# Changing a nanobody against a SET domain methyltransferase

The target is a SET domain-containing protein-lysine N-methyltransferase from Alphaproteobacteria.

Target sequence, possibly one domain of the protein: MMTVRAQLKESPIEGIGVFAAEPVKAGQVVWEFNPDFDKEISREFYEAATGRLREYLDRYSYFKPGDDSVLVLEGDEGRYLNHTSKPNTDFSGWPVAVALRDIAVGEEITCDYSTFCPGFELY

Starting nanobody, numbered sequentially along the chain: EVQLVESGGGLVQPGGSLTLSCAASGFSISEYGMAWYRQAPGKKRELVAYIFLNGNTKYMKSVKGRFTISRDNAKNSVYLQMNSLRAEDTAVYYCAARYKKGPYEYWGQGTLVTVSS

Structure prediction before any mutation:
């Protein structure tokens, strides 16, 4: 879950993005997987899913880093985090993410999907 | 009905060029990240190139500088320009679409590229 106050807004990057609603300091934890709040979904359940459930999982879940038998569906604003090549957060330490620099109120919080998501192993 | 349809594959000599096209129907690619994958016989499917909504691109190491992925949202199409082709580029090439970091939602049937030496 997000561990800083965040707001969903239209993003110049892509669709809806996540924006800081409070000042964030460099090195501050901004996101942490919470097993009592965020969902782990078995791959078998995902593969069997149909209709609107499947459409939702296709858009808002991702394969768990290091374990492609499980998908993660984040319980809050974190599911909308956008990708940039110059992010202000570091998700390479999944299941914990930290700010790479100070993030001002109203600034979009971004990550590099290639540091934790499968299917981005490119240069 | 949602479809991704690849075209432009064929037989080409080493050092030659091909342009692959991927036409989408039943959805708008303007909301999707788009990828080209390839699979040679007896090998795992591998990610060749990716283009984000903002136009940023990434490539596998062995094709960087030779291949160019592009998108035309108005034509609902994605392209792969392949230059300086090598025998190792021989594969079936697949177009795929994903929403942000989610699983790939749509896949094409593939188009065969053969680089004969």

Every structure and binding outcome here comes from computation rather than measurement.

1. Q: The nanobody's E31, in CDR1, forms a salt bridge with target R59. Does E to R at position 31 weaken or strengthen its grip? A: It weakens the predicted grip. The variant has no reliable modelled pose, though repulsion between the arginines is a plausible cause. The starting design remains the template, the best so far and the base for the next change.

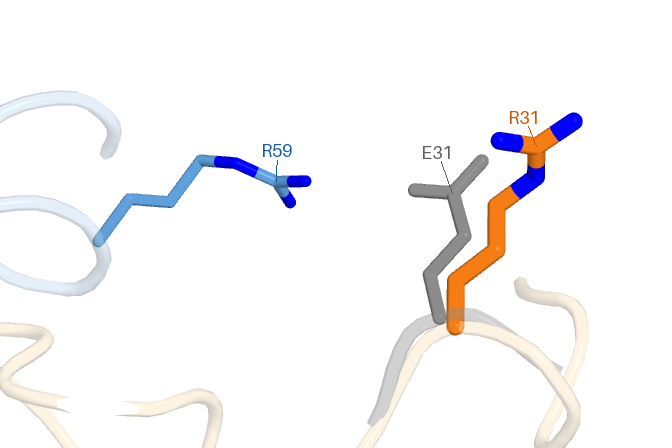
E to R at position 31, overlaid on the earlier pose near target R59, with the old side chain gray, the new one orange and target residues blue. Only one of the repeated predictions is pictured each time, with dashes for its possible hydrogen bonds; the text goes by what most predictions agree on, which may be fewer bonds.

2. Q: Does E to D at position 31, which shortens the acid paired with target R59, enhance affinity over the template? A: No, predicted affinity is comparable. D31 loses the salt bridge and only grazes target E14, suggesting that the bridge is dispensable. The template keeps E31.

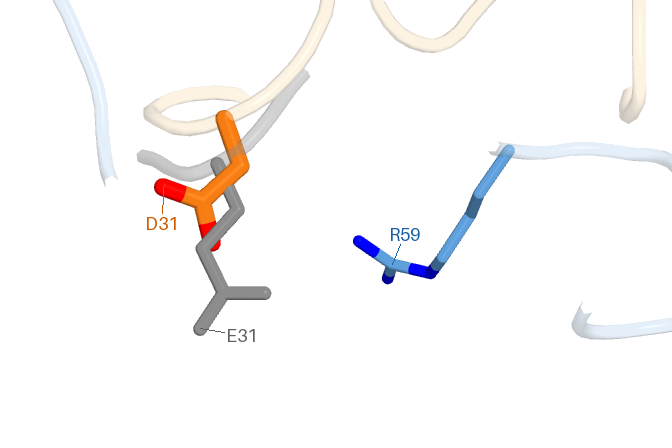
E to D at position 31, beside target R59.

3. Q: In CDR2, K58 hydrogen-bonds to target S114 and rests against L122 and Y123. Would K to S at position 58 hurt the grip? A: Yes, binding is expected to weaken. No dependable pose emerges, but serine is probably too short to cover the same surface. K58 stays.

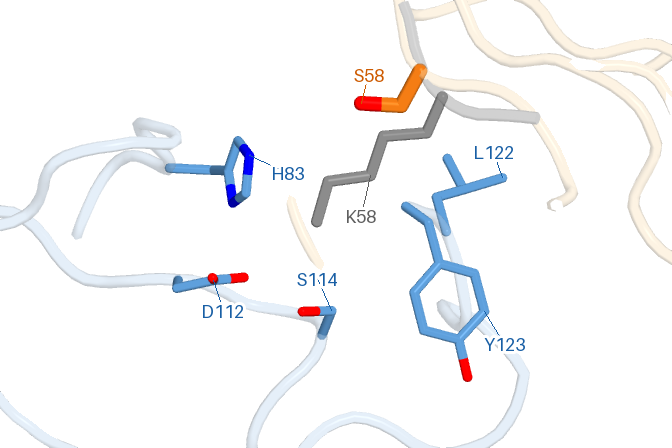
K to S at position 58, with target H83, D112, S114, L122 and Y123.

4. Q: N56 in CDR2 only brushes target S85. K101 in CDR3 lies against target Y62, Y113, F116 and C117 and hydrogen-bonds to the R79 backbone. What do N to E at position 56 and K to I at position 101 do to the complex? A: They strengthen it in the prediction. E56 hydrogen-bonds to target H83 and to the side chain and backbone of S85, and packs against T84 and S85. I101 keeps the largely aromatic surroundings but loses the backbone bond. The new polar network may explain the gain, although neither change is tested alone. Both enter the template.

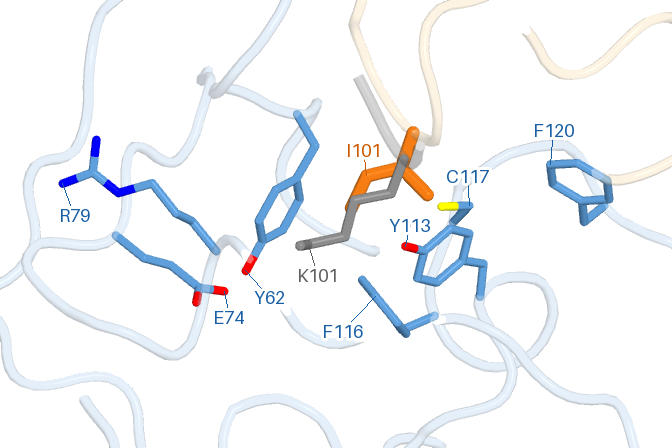
K to I at position 101, among target Y62, R79, Y113, F116 and C117.

5. Q: L53 in CDR2 touches target E14, while P103 in CDR3 nestles against target Y46, D58, F63 and L71. Does pairing L to I at position 53 with P to A at position 103 help or hurt? A: Neither, as modelled. I53 still meets E14. A103 keeps only the D58 packing but makes backbone-to-backbone hydrogen bonds with target D58 and S61, which may offset the loss. The template is unchanged.

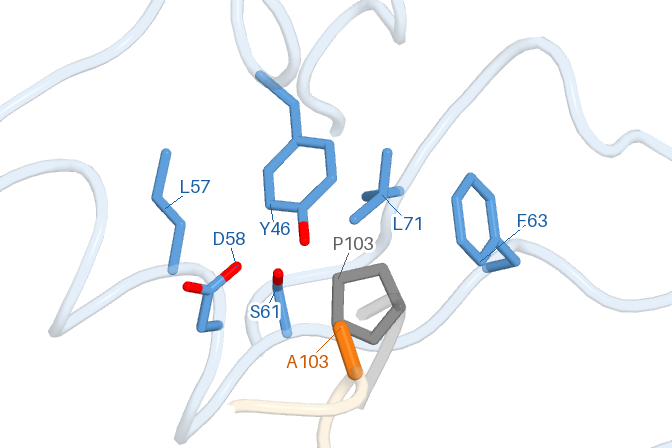
P to A at position 103, with target Y46, D58, S61, F63 and L71.

6. Q: Y50 in CDR2 leans on target F120. Does Y to F at position 50 weaken or strengthen the grip? A: Neither, the predicted grip is essentially unchanged. F50 keeps the contact, and nanobody F52 now meets F120 too. The hydroxyl appears unnecessary, but the template retains Y50.

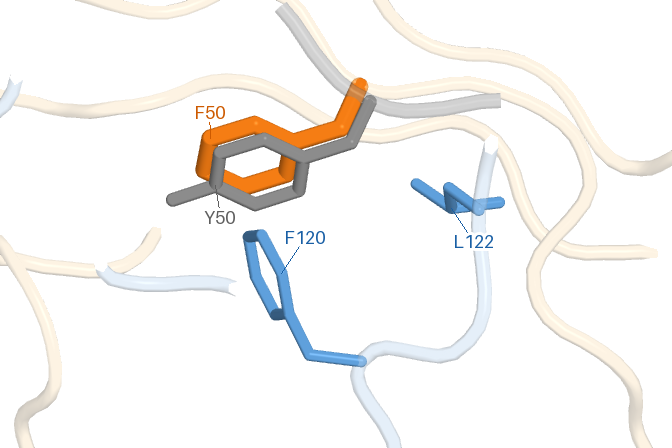
Y to F at position 50, near target F120 and L122.

7. Q: In this template, K58 forms a salt bridge with target D112, hydrogen-bonds to S114 and lies along S114, L122 and Y123. Does K to Y at position 58 enhance affinity? A: No, predicted affinity is greatly diminished. Y58 retains only L122. Target Y123 also loses its backbone hydrogen bond with nanobody Y59 and its contact with nanobody K64, so the bulky ring seems to unsettle the neighboring interface. K58 stays.

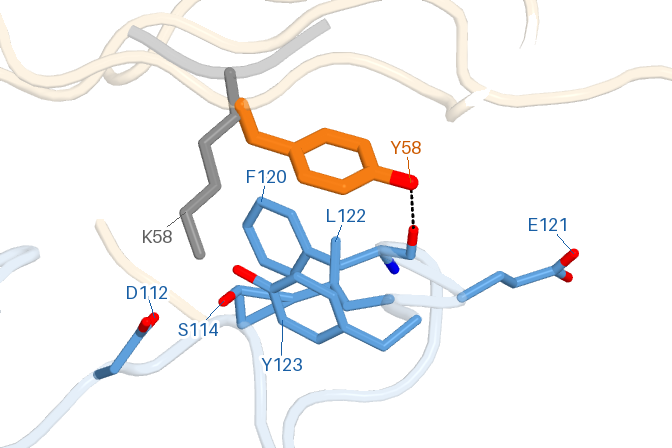
K to Y at position 58, with target D112, S114, L122 and Y123.

8. Q: T57 in CDR2 has no consistent target contact, and R98 in CDR3 only skims target C117 and F120. Would T to Y at position 57 with R to Y at position 98 hurt the grip? A: Yes, modelled binding weakens. Y57 finds no steady partner, while Y98 packs against target F120. Elsewhere, target R59 loses its salt bridge to nanobody E31 and its hydrogen bond to nanobody Y99. A loop shift may be responsible, but neither change can be singled out, and neither is kept.

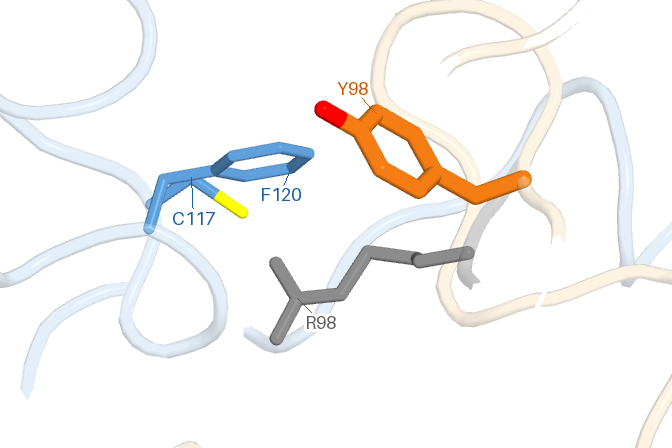
R to Y at position 98, beside target C117 and F120.

9. Q: Y99 in CDR3 rests against target R59 and hydrogen-bonds to it. What does Y to K at position 99 do to the strength of the complex? A: It is predicted to weaken it. K99 still touches R59, but the hydrogen bond disappears, as does the salt bridge from nanobody E31. As at position 31, a positive charge near this arginine seems unwelcome. Y99 stays.

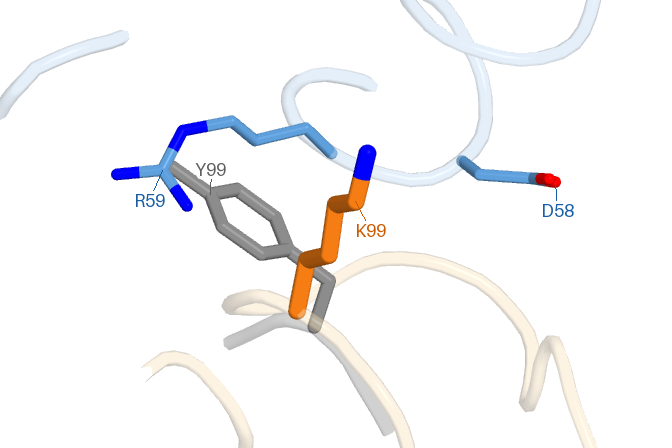
Y to K at position 99, with target D58 and R59.

10. Q: Nanobody Y50 contacts target F120, and G102 in CDR3 lightly touches target D58 and S61. Does Y to S at position 50 with G to R at position 102 help or hurt? A: It hurts predicted binding badly. With no trustworthy pose, contacts cannot explain why. Losing an aromatic ring, crowding the glycine's place or both could contribute. The template stands.

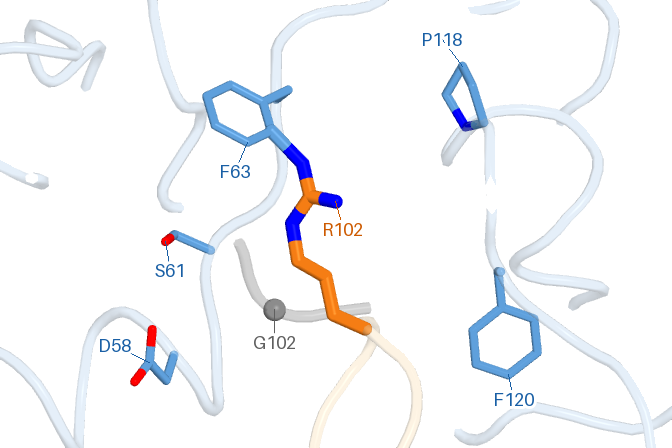
G to R at position 102, near target D58, S61, F63, P118 and F120.

11. Q: Nanobody I101 sits among target Y62, Y113, F116 and C117, and nanobody Y104 touches target D58. Does I to R at position 101 with Y to D at position 104 enhance affinity? A: No, computed affinity is comparable. R101 keeps most of the packing and adds a salt bridge to target E74 and a hydrogen bond to the G78 backbone. D104 has no lasting contact, and nanobody E56 loses part of its hold on target T84 and S85. Gains and losses may cancel, and the template stays as it is.

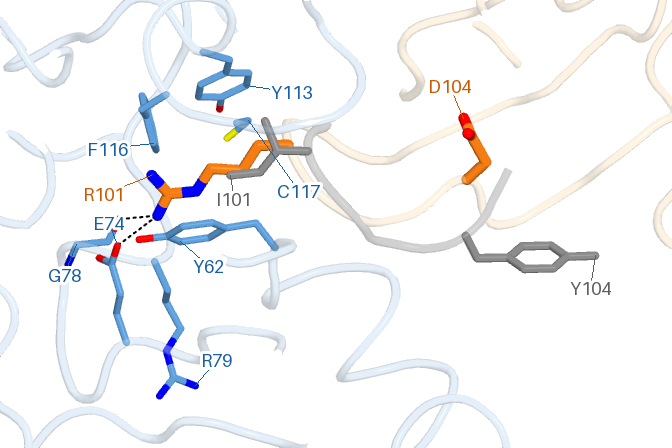
I to R at position 101 and Y to D at position 104, with target Y62, E74, G78, Y113 and C117.

12. Q: Nanobody L53 lies against target E14. Would L to K at position 53 hurt the grip? A: No, binding is expected to hold steady. K53 keeps that contact and adds a salt bridge to E14, while contacts elsewhere reshuffle and nanobody E31 loses its bridge to target R59. The new charge pair apparently brings no net benefit, so L53 stays.

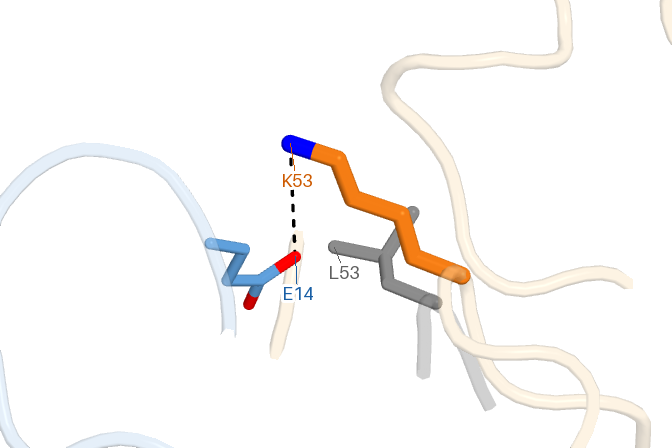
L to K at position 53, beside target E14.

13. Q: Nanobody K58 engages target D112, S114, L122 and Y123. What does K to A at position 58 do to the complex? A: It weakens the modelled complex. A58 reaches only L122, which suggests that lysine's length and charged tip are useful here. The template keeps K58.

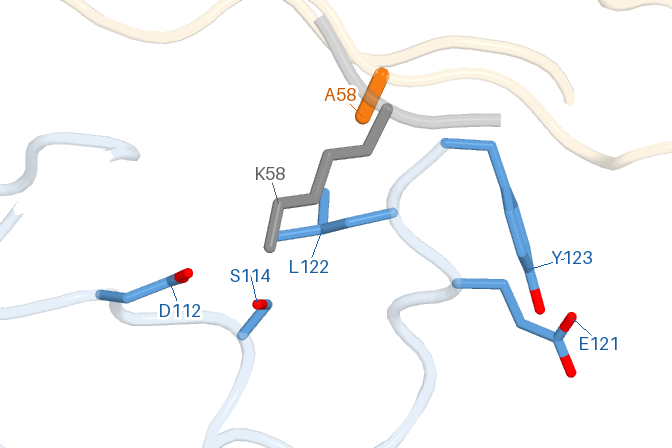
K to A at position 58, with target D112, S114, L122 and Y123.

14. Q: Does L to V at position 53, which trims the side chain touching target E14, help or hurt? A: It helps predicted binding. V53 still touches E14. Nanobody F52 and I101 gain contact with target F120, and nanobody R98 hydrogen-bonds to the target P118 backbone, although nanobody Y99 loses its hydrogen bond to target R59. The smaller residue may let the loops settle better. V53 joins the template.

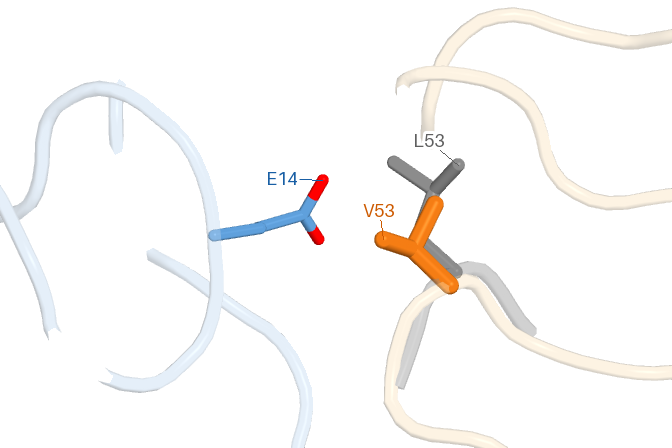
L to V at position 53, beside target E14.

15. Q: N54 in CDR2 hydrogen-bonds to the target H83 backbone, while nanobody K58 contacts target S114, L122 and Y123. Does N to Q at position 54 with K to V at position 58 weaken or strengthen the grip? A: It weakens the computed grip. Q54 preserves the backbone bond, but V58 keeps only L122. That fits the other losses at position 58, although Q54 could also contribute. Neither is kept.

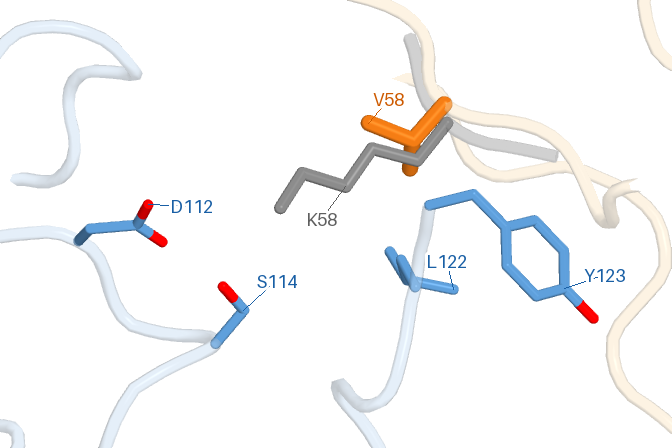
K to V at position 58, with target D112, S114, L122 and Y123.

16. Q: Nanobody P103 fits against target Y46, D58, F63 and L71. Does P to A at position 103, now on its own, enhance affinity? A: No, predicted affinity is diminished. A103 again trades packing against Y46, F63 and L71 for backbone bonds with D58 and S61. This time, nanobody N54 and R98 also lose their bonds to the target backbone. The trade is neutral alongside I53 in variant 5, so its cost seems to depend on context. P103 stays.

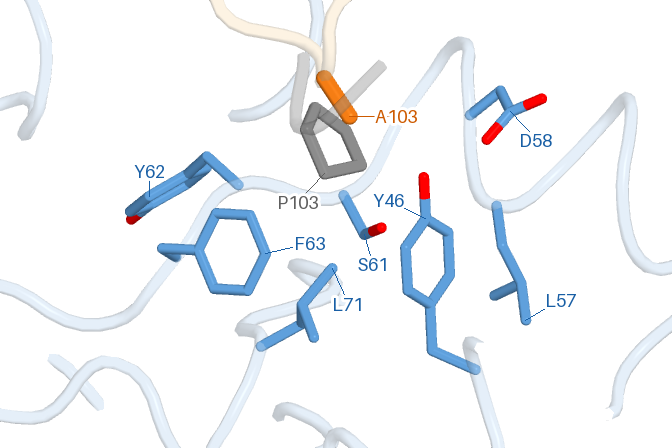
P to A at position 103, among target Y46, D58, S61, F63 and L71.

17. Q: Nanobody V53 touches target E14, and nanobody I101 contacts target Y62, Y113, F116, C117 and F120. Would V to A at position 53 with I to R at position 101 hurt the grip? A: No, it is predicted to improve it. A53 scarcely reaches E14. R101 keeps all that packing except F120, forms a salt bridge with target E74 and hydrogen-bonds to the G78 backbone. Arginine plausibly suits an aromatic pocket with an acid within reach, but it also appears in the neutral variant 11 and cannot take sole credit. Both changes enter the template.

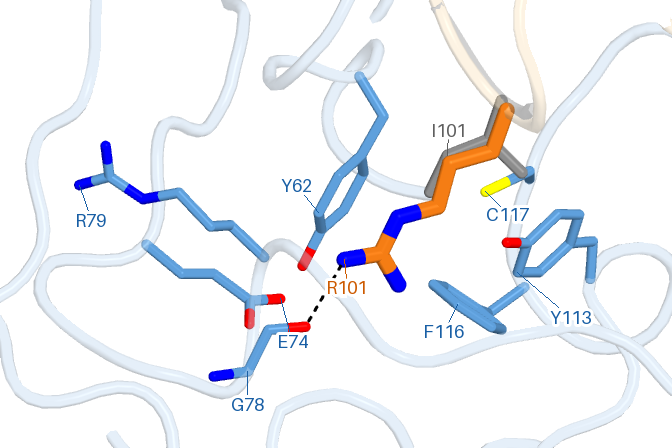
I to R at position 101, with target Y62, E74, G78, Y113, F116 and C117.

18. Q: Nanobody Y99 touches and hydrogen-bonds to target R59, while nanobody R101 spans the aromatic pocket to target E74 and G78. What do Y to E at position 99 and R to F at position 101 do to the complex? A: They weaken it in the prediction. E99 forms a salt bridge with R59. F101 packs against target Y60, S61, Y62, R79, Y113 and C117 but lacks arginine's polar links, and nanobody K100 loses its hydrogen bond to target N82. Those losses may outweigh the gains, though the changes are not tested separately. Neither is kept.

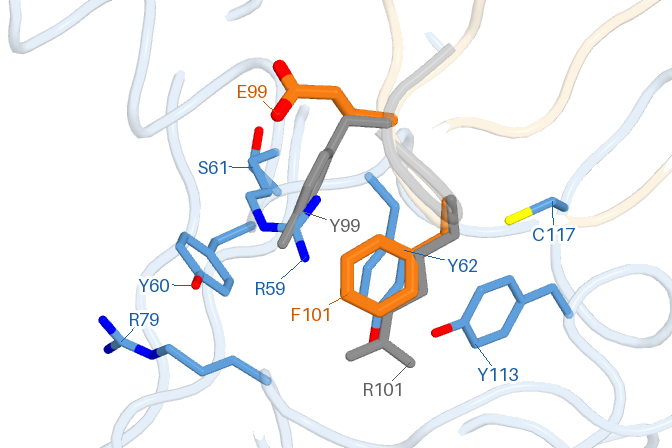
R to F at position 101 and Y to E at position 99, with target R59, Y60, Y62, R79 and Y113.

The best design overall is variant 17, carrying L to A at position 53, N to E at position 56 and K to R at position 101. Its predicted binding is far better than the starting design's, with moderate confidence in the modelled interface.

Final sequence: EVQLVESGGGLVQPGGSLTLSCAASGFSISEYGMAWYRQAPGKKRELVAYIFANGETKYMKSVKGRFTISRDNAKNSVYLQMNSLRAEDTAVYYCAARYKRGPYEYWGQGTLVTVSS

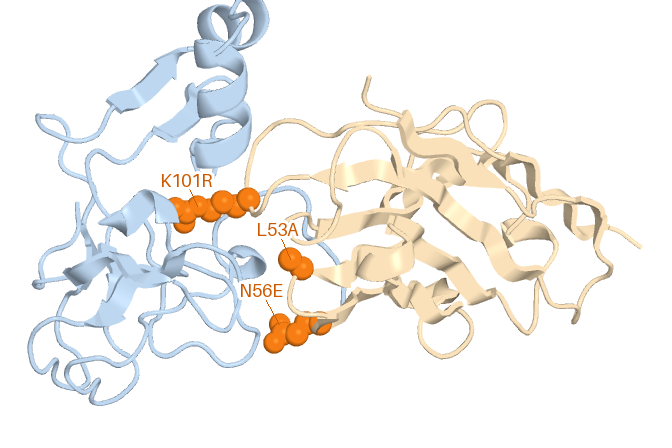
The whole final complex, with the target pale blue, the nanobody pale orange and side chains that differ from the start as orange spheres.

Against this target, the predictions favor an interface carried mainly by CDR2 and CDR3. In CDR2, they favor lysine at position 58 to reach target S114, L122 and Y123, since every variant replacing it fares worse. The best designs also place glutamate at 56 beside target H83 and S85, and aromatic rings at 50 and 52 against target F120. Position 53 tolerates several side chains, with small ones in the strongest predicted binders.

In CDR3, the favored arrangement has tyrosine at 99 against target R59, lysine at 100 (never varied) bonding to target N82, and proline at 103 against target Y46, F63 and L71. Position 101 accommodates isoleucine or arginine between target Y62 and Y113, with arginine also reaching E74. The predictions argue against positive charges at 31 or 99, near target R59, and most strongly against tyrosine at 58 or the combination of serine at 50 and arginine at 102.